# A minibinder against a PIN domain protein, mutant by mutant

The starting design is a 90-residue helical minibinder that rests its second and fourth helices against a PIN domain protein.

Starting design: MRLKDMTAEQLLQKLVRFAKDPKVTAKEVTDTLHAFPKKINKLDADDIKAFVKANGDALKAVAEAGRKKFKKLGVDPYDLALVELLLRRQ

Target: MNKTKQRAYIDTSVTGGCEDEEFRSWSIQLFEEFRQGLKTAVVSNLTRREIEGAPESVKNILLSIPLTNIENVFLTEEAESLAQNYIDDRAVGARHITDAQHIAIASVERVDVLVSWNFRHIVNIDRIHAFNSVNLKLGYHMLEIRSPREVIHEKEV

Computed backbone of the complex, before any changes:
Amino acid sequence: MNKTKQRAYIDTSVTGGCEDEEFRSWSIQLFEEFRQGLKTAVVSNLTRREIEGAPESVKNILLSIPLTNIENVFLTEEAESLAQNYIDDRAVGARHITDAQHIAIASVERVDVLVSWNFRHIVNIDRIHAFNSVNLKLGYHMLEIRSPREVIHEKEV
Amino acid sequence: MRLKDMTAEQLLQKLVRFAKDPKVTAKEVTDTLHAFPKKINKLDADDIKAFVKANGDALKAVAEAGRKKFKKLGVDPYDLALVELLLRRQ
Repeated sequence: MNKTKQRAYIDTSVTGGCEDEEFRSWSIQLFEEFRQGLKTAVVSNLTRREIEGAPESVKNILLSIPLTNIENVFLTEEAESLAQNYIDDRAVGARHITDAQHIAIASVERVDVLVSWNFRHIVNIDRIHAFNSVNLKLGYHMLEIRSPREVIHEKEV
Repeated sequence: MRLKDMTAEQLLQKLVRFAKDPKVTAKEVTDTLHAFPKKINKLDADDIKAFVKANGDALKAVAEAGRKKFKKLGVDPYDLALVELLLRRQ
């Protein structure tokens, strides 16, 4: 496996962004990078569960990534335990357990970056600090958390 | 033999046996499903194509079990996503 290939965990917001006027251009480019193999898409059973309710066009975007460019990961018992620690430490409220679970999976799997459009609960400086405080306390590495705009290759310059 | 030491084919055959085993638990199935993608991730595109060609019947049996018996046991159907994706490969 190429060590320089970035492993990017995506939540459902990234895929949905391909059909959102505000986010479309960046999400589409990120998925093109997955299809070309410039990045590995790390996709969990949690993300696949969430996308079930999405329009078929959105589901087809995720399906368009070649299997060789996907890493399938899971909400394991370890990830559930870490997510509960985020809740107990109040990094995110209990009603947002699913957001905590995405971060926990990404942390357990040691992805290079978690990518999301969820500015309210994920890509938010206070939340990022709180999640990483728990990670470091429990012996996990710091998790890079970015929007799609921050991770795509810039074509100009 | 521990799950981590099994090949992709050995893990798939274990799931086929679980489909017929009246005593199997959800944890046994889930642990095996979670080990399976790690072995497929090591294969290039040609090896994946060969794997699917050689194991089509087993993949179908496991997918069917995922919709019925494994679901009844409480196995998360999204843990079978890679099995379903491999079936799409012909």

From helix 2, the binder's H34 and P37 lie against target F74, with P37 also reaching target N72. Binder D76, in a loop, hydrogen-bonds to target N45 and forms a salt bridge with target R49. On helix 4, Y78 lies across the target's N45, R48, R49 and E52, hydrogen-bonding to the last, while binder D79 hydrogen-bonds to target N45 and meets target F74. Farther along, A81 sits against target R48, and L85 and R89 against target L67.

Every structure and binding effect here is a computer prediction, not a measurement. Mutations are always in the binder, and each mutant is compared with its parent, the best design so far.

## 1. D79T + L86Y

Would D79T + L86Y disrupt binding to the target? Yes, predicted binding is severely disrupted. In the parent, D79 engages target N45 and F74, while L86 only grazes target L67. The mutant cannot be placed reliably, so its contacts are unknown and neither mutation can be blamed alone.

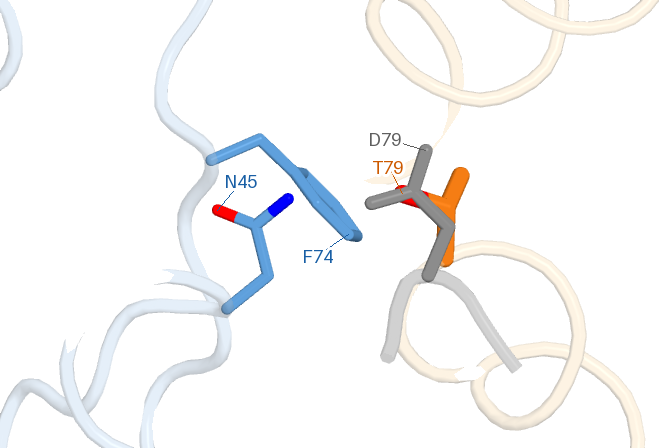
D79T beside target N45 and F74, with the old side chain gray, the new one orange and target residues blue. Each close-up shows one of several predicted models, with close polar atoms joined by dashes; the description keeps to bonds found in a majority of the models.

## 2. L33M

Would L33M hurt the binder's grip? Yes, it is expected to weaken binding. Leucine and methionine alike only brush target F74 from helix 2, so the contacts do not explain the loss.

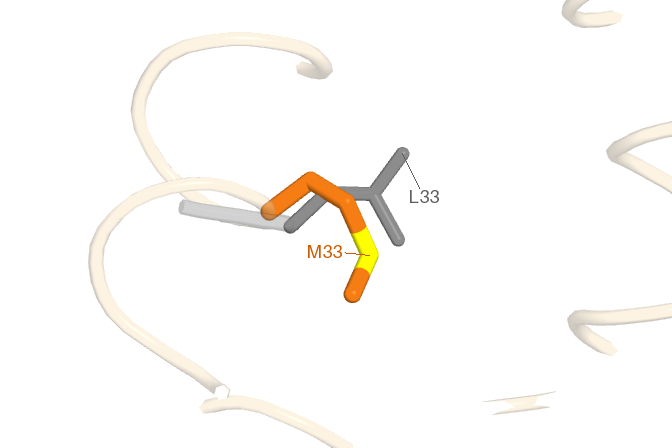
L33M, with no target residue near enough to draw.

## 3. R88M + R89V

Does R88M + R89V bind better or worse than the parent? Far worse, by prediction. At the end of helix 4, position 88 loses its faint touch on target L63, and V89 only skims target L67, where arginine lies firmly. The reach of the arginines may matter, or their charge.

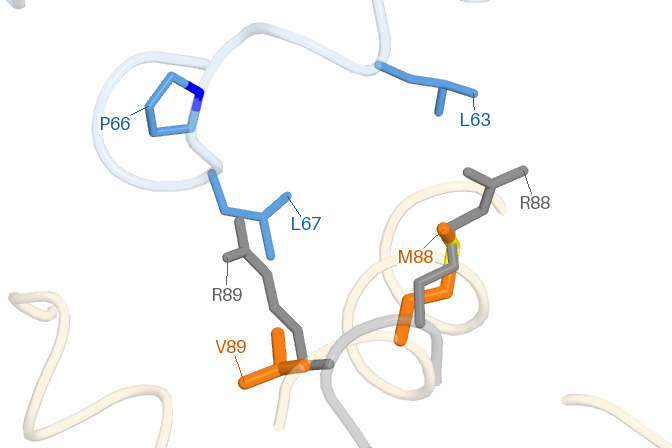
R88M + R89V with target L63, P66 and L67.

## 4. L82P

Would L82P disrupt binding? No, it enhances predicted binding, and this mutant becomes the parent. L82, in helix 4, has only glancing contact with target L67 and N72. Proline settles against target N72 and F74, and binder I48 in helix 3 now meets target L67. Proline often strains a helix, but here its compact ring may allow a closer fit.

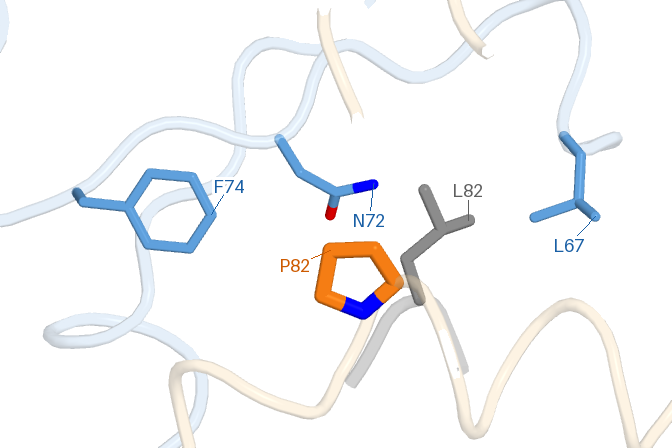
L82P with target L67, N72 and F74.

## 5. K42F + D79F

Would K42F + D79F hurt the binder's grip? Yes, modelled binding is much weaker, and no trustworthy bound arrangement emerges. In the parent, K42 in helix 2 hardly reaches target M1, whereas D79 hydrogen-bonds to target N45. Phenylalanine cannot make that bond, so D79F is the likelier cause, though this pair does not isolate it.

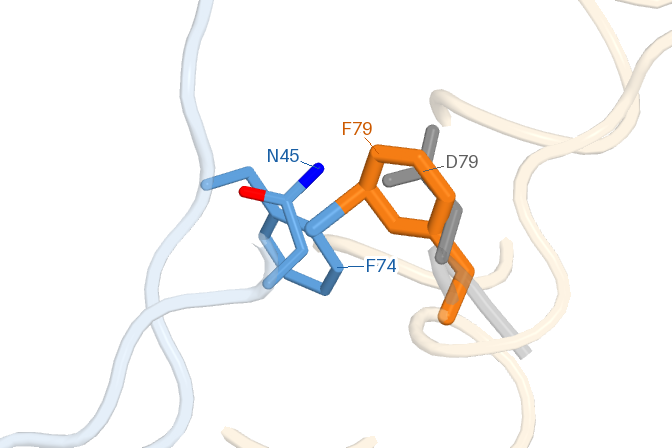
D79F with target N45 and F74.

## 6. Y78F + D79A

Does Y78F + D79A leave binding better or worse? Much worse, as computed. F78 still covers target N45, R48, R49 and E52, but A79 gives up the hydrogen bond to target N45 and most of the contact with target F74. Both mutations remove polar groups next to polar target residues, so either could contribute.

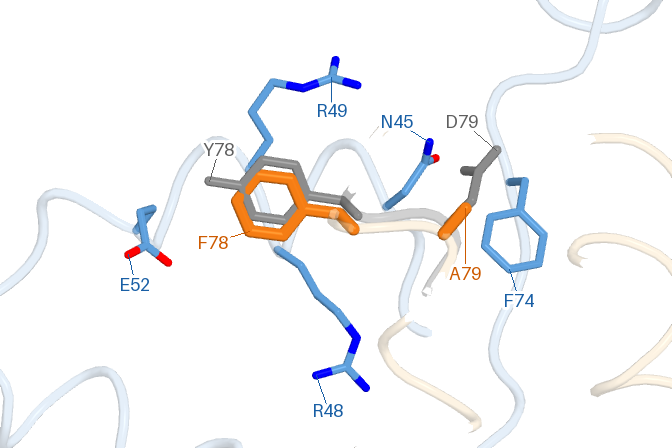
Y78F + D79A with target N45, R48, R49, E52 and F74.

## 7. H34W + D76E

Would H34W + D76E disrupt binding? Yes, a large loss is predicted. W34 keeps histidine's contact with target F74 and spreads onto target L75 and T76. E76, however, loses both the hydrogen bond to target N45 and the salt bridge with target R49. Glutamate may be too long for this loop site despite its matching charge, although tryptophan could carry its own cost.

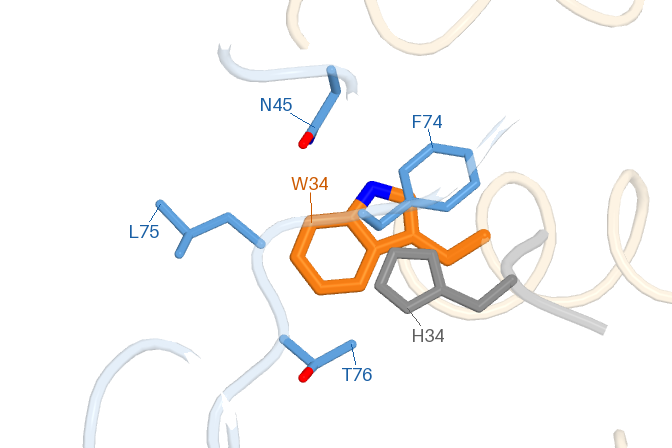
H34W with target N45, F74, L75 and T76.

## 8. D79A + L85D

Would D79A + L85D loosen the binder's hold? Yes, it is expected to weaken binding. A79 again lacks the bond to target N45 and only grazes target F74. D85 stays against target L67 and adds a salt bridge with target R48, while binder R88 comes away from target L63. The new charge pair apparently does not cover the losses.

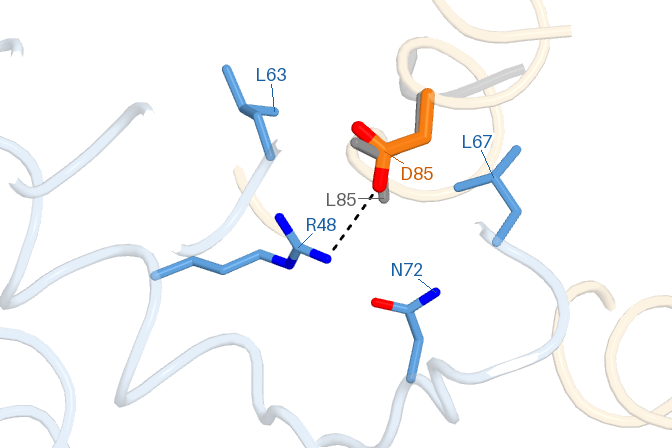
L85D with target R48, L63, L67 and N72.

## 9. D79F

Does D79F alone bind better or worse than the parent? Far worse in the prediction, with no dependable placement on the target. This mutation therefore does heavy damage without K42F. A bulky, nonpolar ring seems a poor substitute for a small carboxylate that bonds to target N45 while fitting beside target F74.

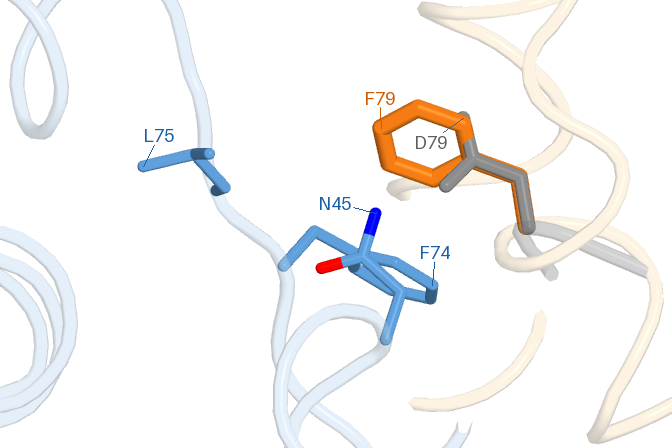
D79F laid onto the parent's pose, with target N45, F74 and L75.

## 10. L86K

Would L86K disrupt binding? Yes, computed binding falls sharply. Both side chains only brush target L67 from helix 4, but binder I48 loses its contact with that same leucine. A charge may unsettle this hydrophobic patch even from its edge.

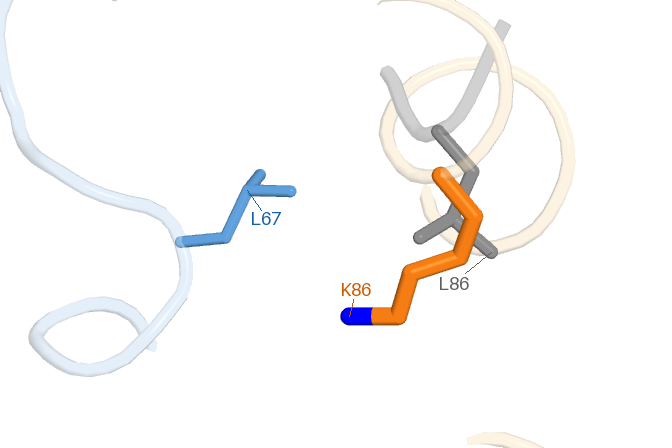
L86K with target L67.

## 11. I48F + Y78Q

Would I48F + Y78Q hurt the binder's grip? Yes, it is predicted to weaken binding greatly. F48 does not keep isoleucine's contact with target L67. Q78 still meets target N45, R48 and R49 and hydrogen-bonds to target E52, but lacks tyrosine's broad ring. Binder N41 also leaves target E71. A poorer fit at either mutated site could be responsible.

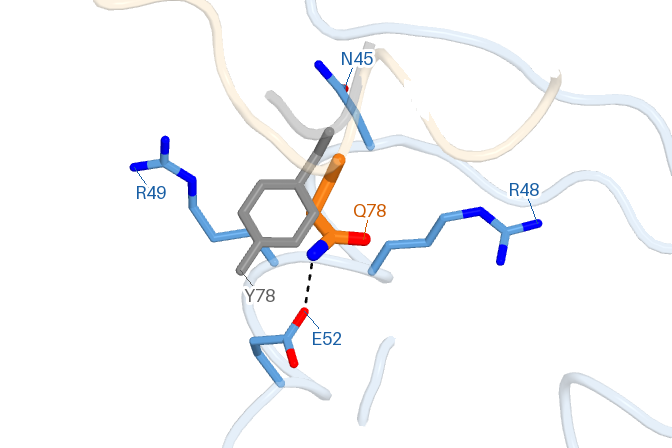
Y78Q with target N45, R48, R49 and E52.

## 12. P37F + L43F

Does P37F + L43F leave binding better or worse? Better, by prediction, and both mutations carry forward. F37 meets target N72 and F74 as proline does, while loop position 43 still skims target T68 and no longer target M1.

Elsewhere, binder A45 and I48 gain contact with target T68, and binder R89 hydrogen-bonds to the backbone of target L63. The binder's A81, P82 and L85 come away from target R48, F74 and L67, respectively. The binder seems to shift its seating, and neither mutation can take sole credit.

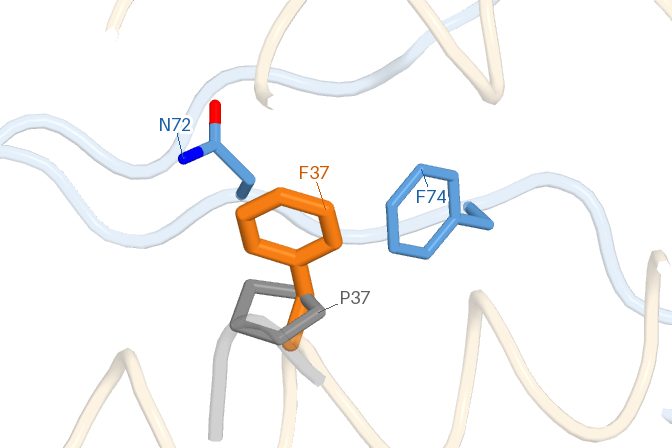
P37F with target N72 and F74.

## 13. F37A + D44T

Would F37A + D44T disrupt binding? No, modelled binding improves, making this the new parent. A37 keeps contact with target F74 but not N72, and loop position 44 touches target T68 lightly before and after.

Binder A81, P82 and L85 regain their lost contacts. In exchange, binder A45 leaves target T68, binder R89 loses its backbone bond, and binder K27 loses a salt bridge with target E77. The smaller alanine may let helix 4 settle back, though D44T could contribute too.

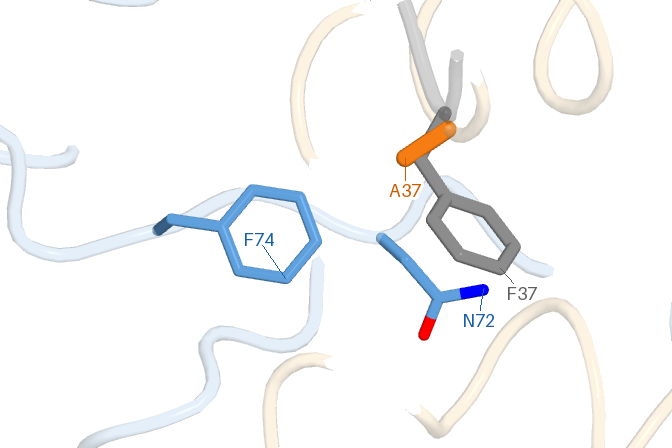
F37A with target N72 and F74.

## 14. P82A

Would P82A hurt the binder's grip? No, predicted binding holds about steady, and the parent stays. Proline rests on target N72 and F74, whereas alanine only grazes N72. Those proline contacts thus seem dispensable in this parent, suggesting that the gain from L82P owes something to removing leucine's bulk.

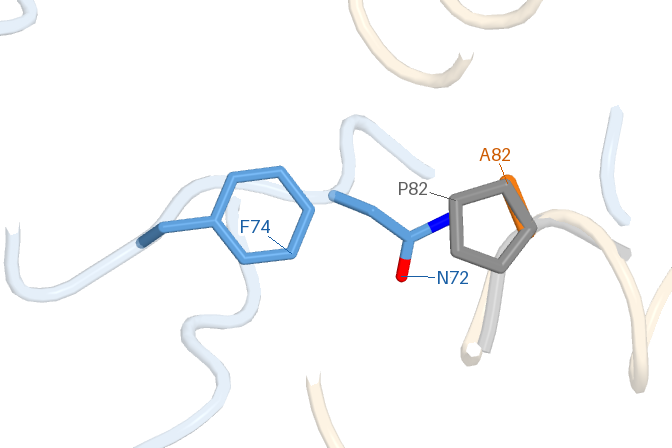
P82A with target N72 and F74.

## 15. T44M + R89G

Does T44M + R89G bind better or worse? Neither; computed binding is about equal, so the parent is kept. M44 trades a light touch on target T68 for firmer contact with target M1, while G89 loses arginine's contact with target L67. The effects may cancel, or both may be small.

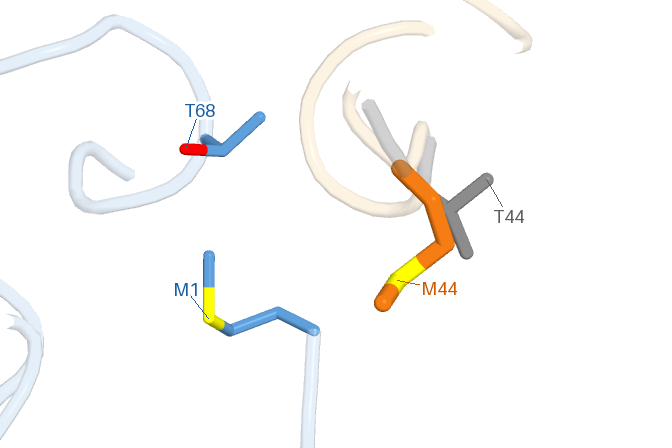
T44M with target M1 and T68.

## 16. D79Y + R89V

Would D79Y + R89V disrupt binding? Yes, binding is predicted to suffer. Y79 lies against target F74 but loses the hydrogen bond to target N45, and V89 has no lasting contact with target L67. Since the previous mutant tolerates losing R89, position 79 is the stronger suspect, though valine is not cleared.

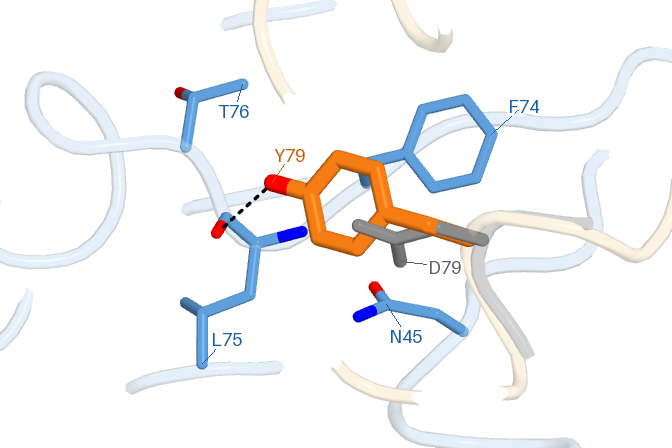
D79Y with target N45, F74, L75 and T76.

## 17. H34R

Would H34R weaken the binder's hold? No, binding is expected to stay about level, and the parent remains. Arginine keeps the contact with target F74 and adds a hydrogen bond to the backbone of target L75. Binder P82 slips off target F74, perhaps offsetting that bond.

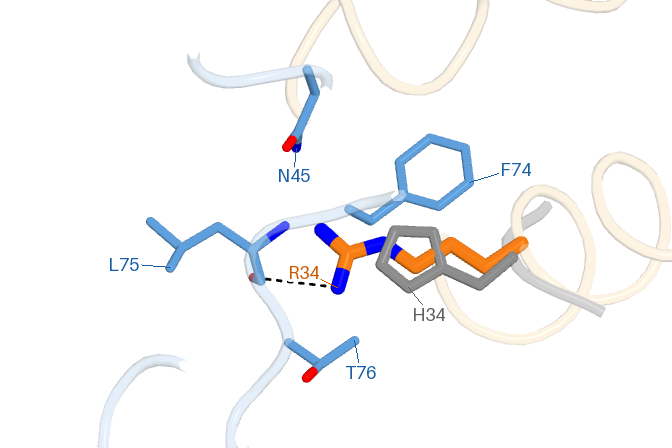
H34R with target N45, F74, L75 and T76.

## 18. L85D + L86K

Does L85D + L86K leave binding better or worse? Worse, as modelled. Both positions stay against target L67, D85 gains a salt bridge with target R48, and binder R89 bonds to the backbone of target L63. These polar gains probably fail to repay the cost of putting charges beside a hydrophobic side chain.

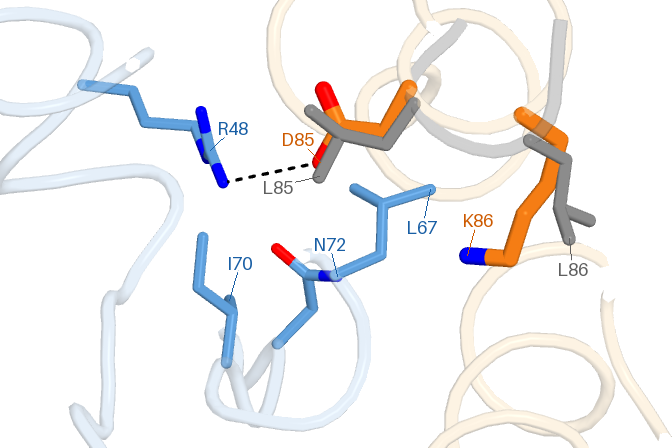
L85D + L86K with target R48, L67, I70 and N72.

## What does this target want from a binder?

The best design overall is mutant 13, which differs from the start by P37A + L43F + D44T + L82P. It is predicted to bind far better than the start, with a confidently modelled interface.

Final design: MRLKDMTAEQLLQKLVRFAKDPKVTAKEVTDTLHAFAKKINKFTADDIKAFVKANGDALKAVAEAGRKKFKKLGVDPYDLAPVELLLRRQ

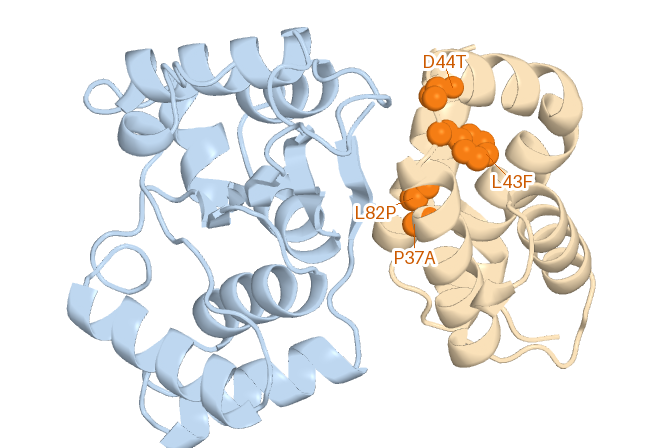
The final complex, with the target pale blue, the binder pale orange and side chains that differ from the start as orange spheres.

At the target's polar patch of N45, R48, R49 and E52, the predictions favor short acidic side chains at binder positions 76 and 79, with tyrosine at 78. The case for D79 is strongest, as every mutant replacing it fares worse. The evidence for D76 and Y78 comes only from paired mutations.

Around target L67, they favor aliphatic side chains: the binder's I48, L85 and L86. Binder R88 and R89 border this patch at target L63 and L67, though R89 appears replaceable in at least one setting.

Near target N72 and F74, they favor a compact proline or alanine at binder position 82 and accept histidine or arginine at 34. The best design also has alanine at 37, and its N41 rests on target E71 and hydrogen-bonds to the backbone of target N72.

The predictions argue against aromatic rings or alanine at binder position 79, lysine at 86 and methionine at 33. They also caution against judging a mutant by a new salt bridge or hydrogen bond alone, since such gains often come with losses elsewhere.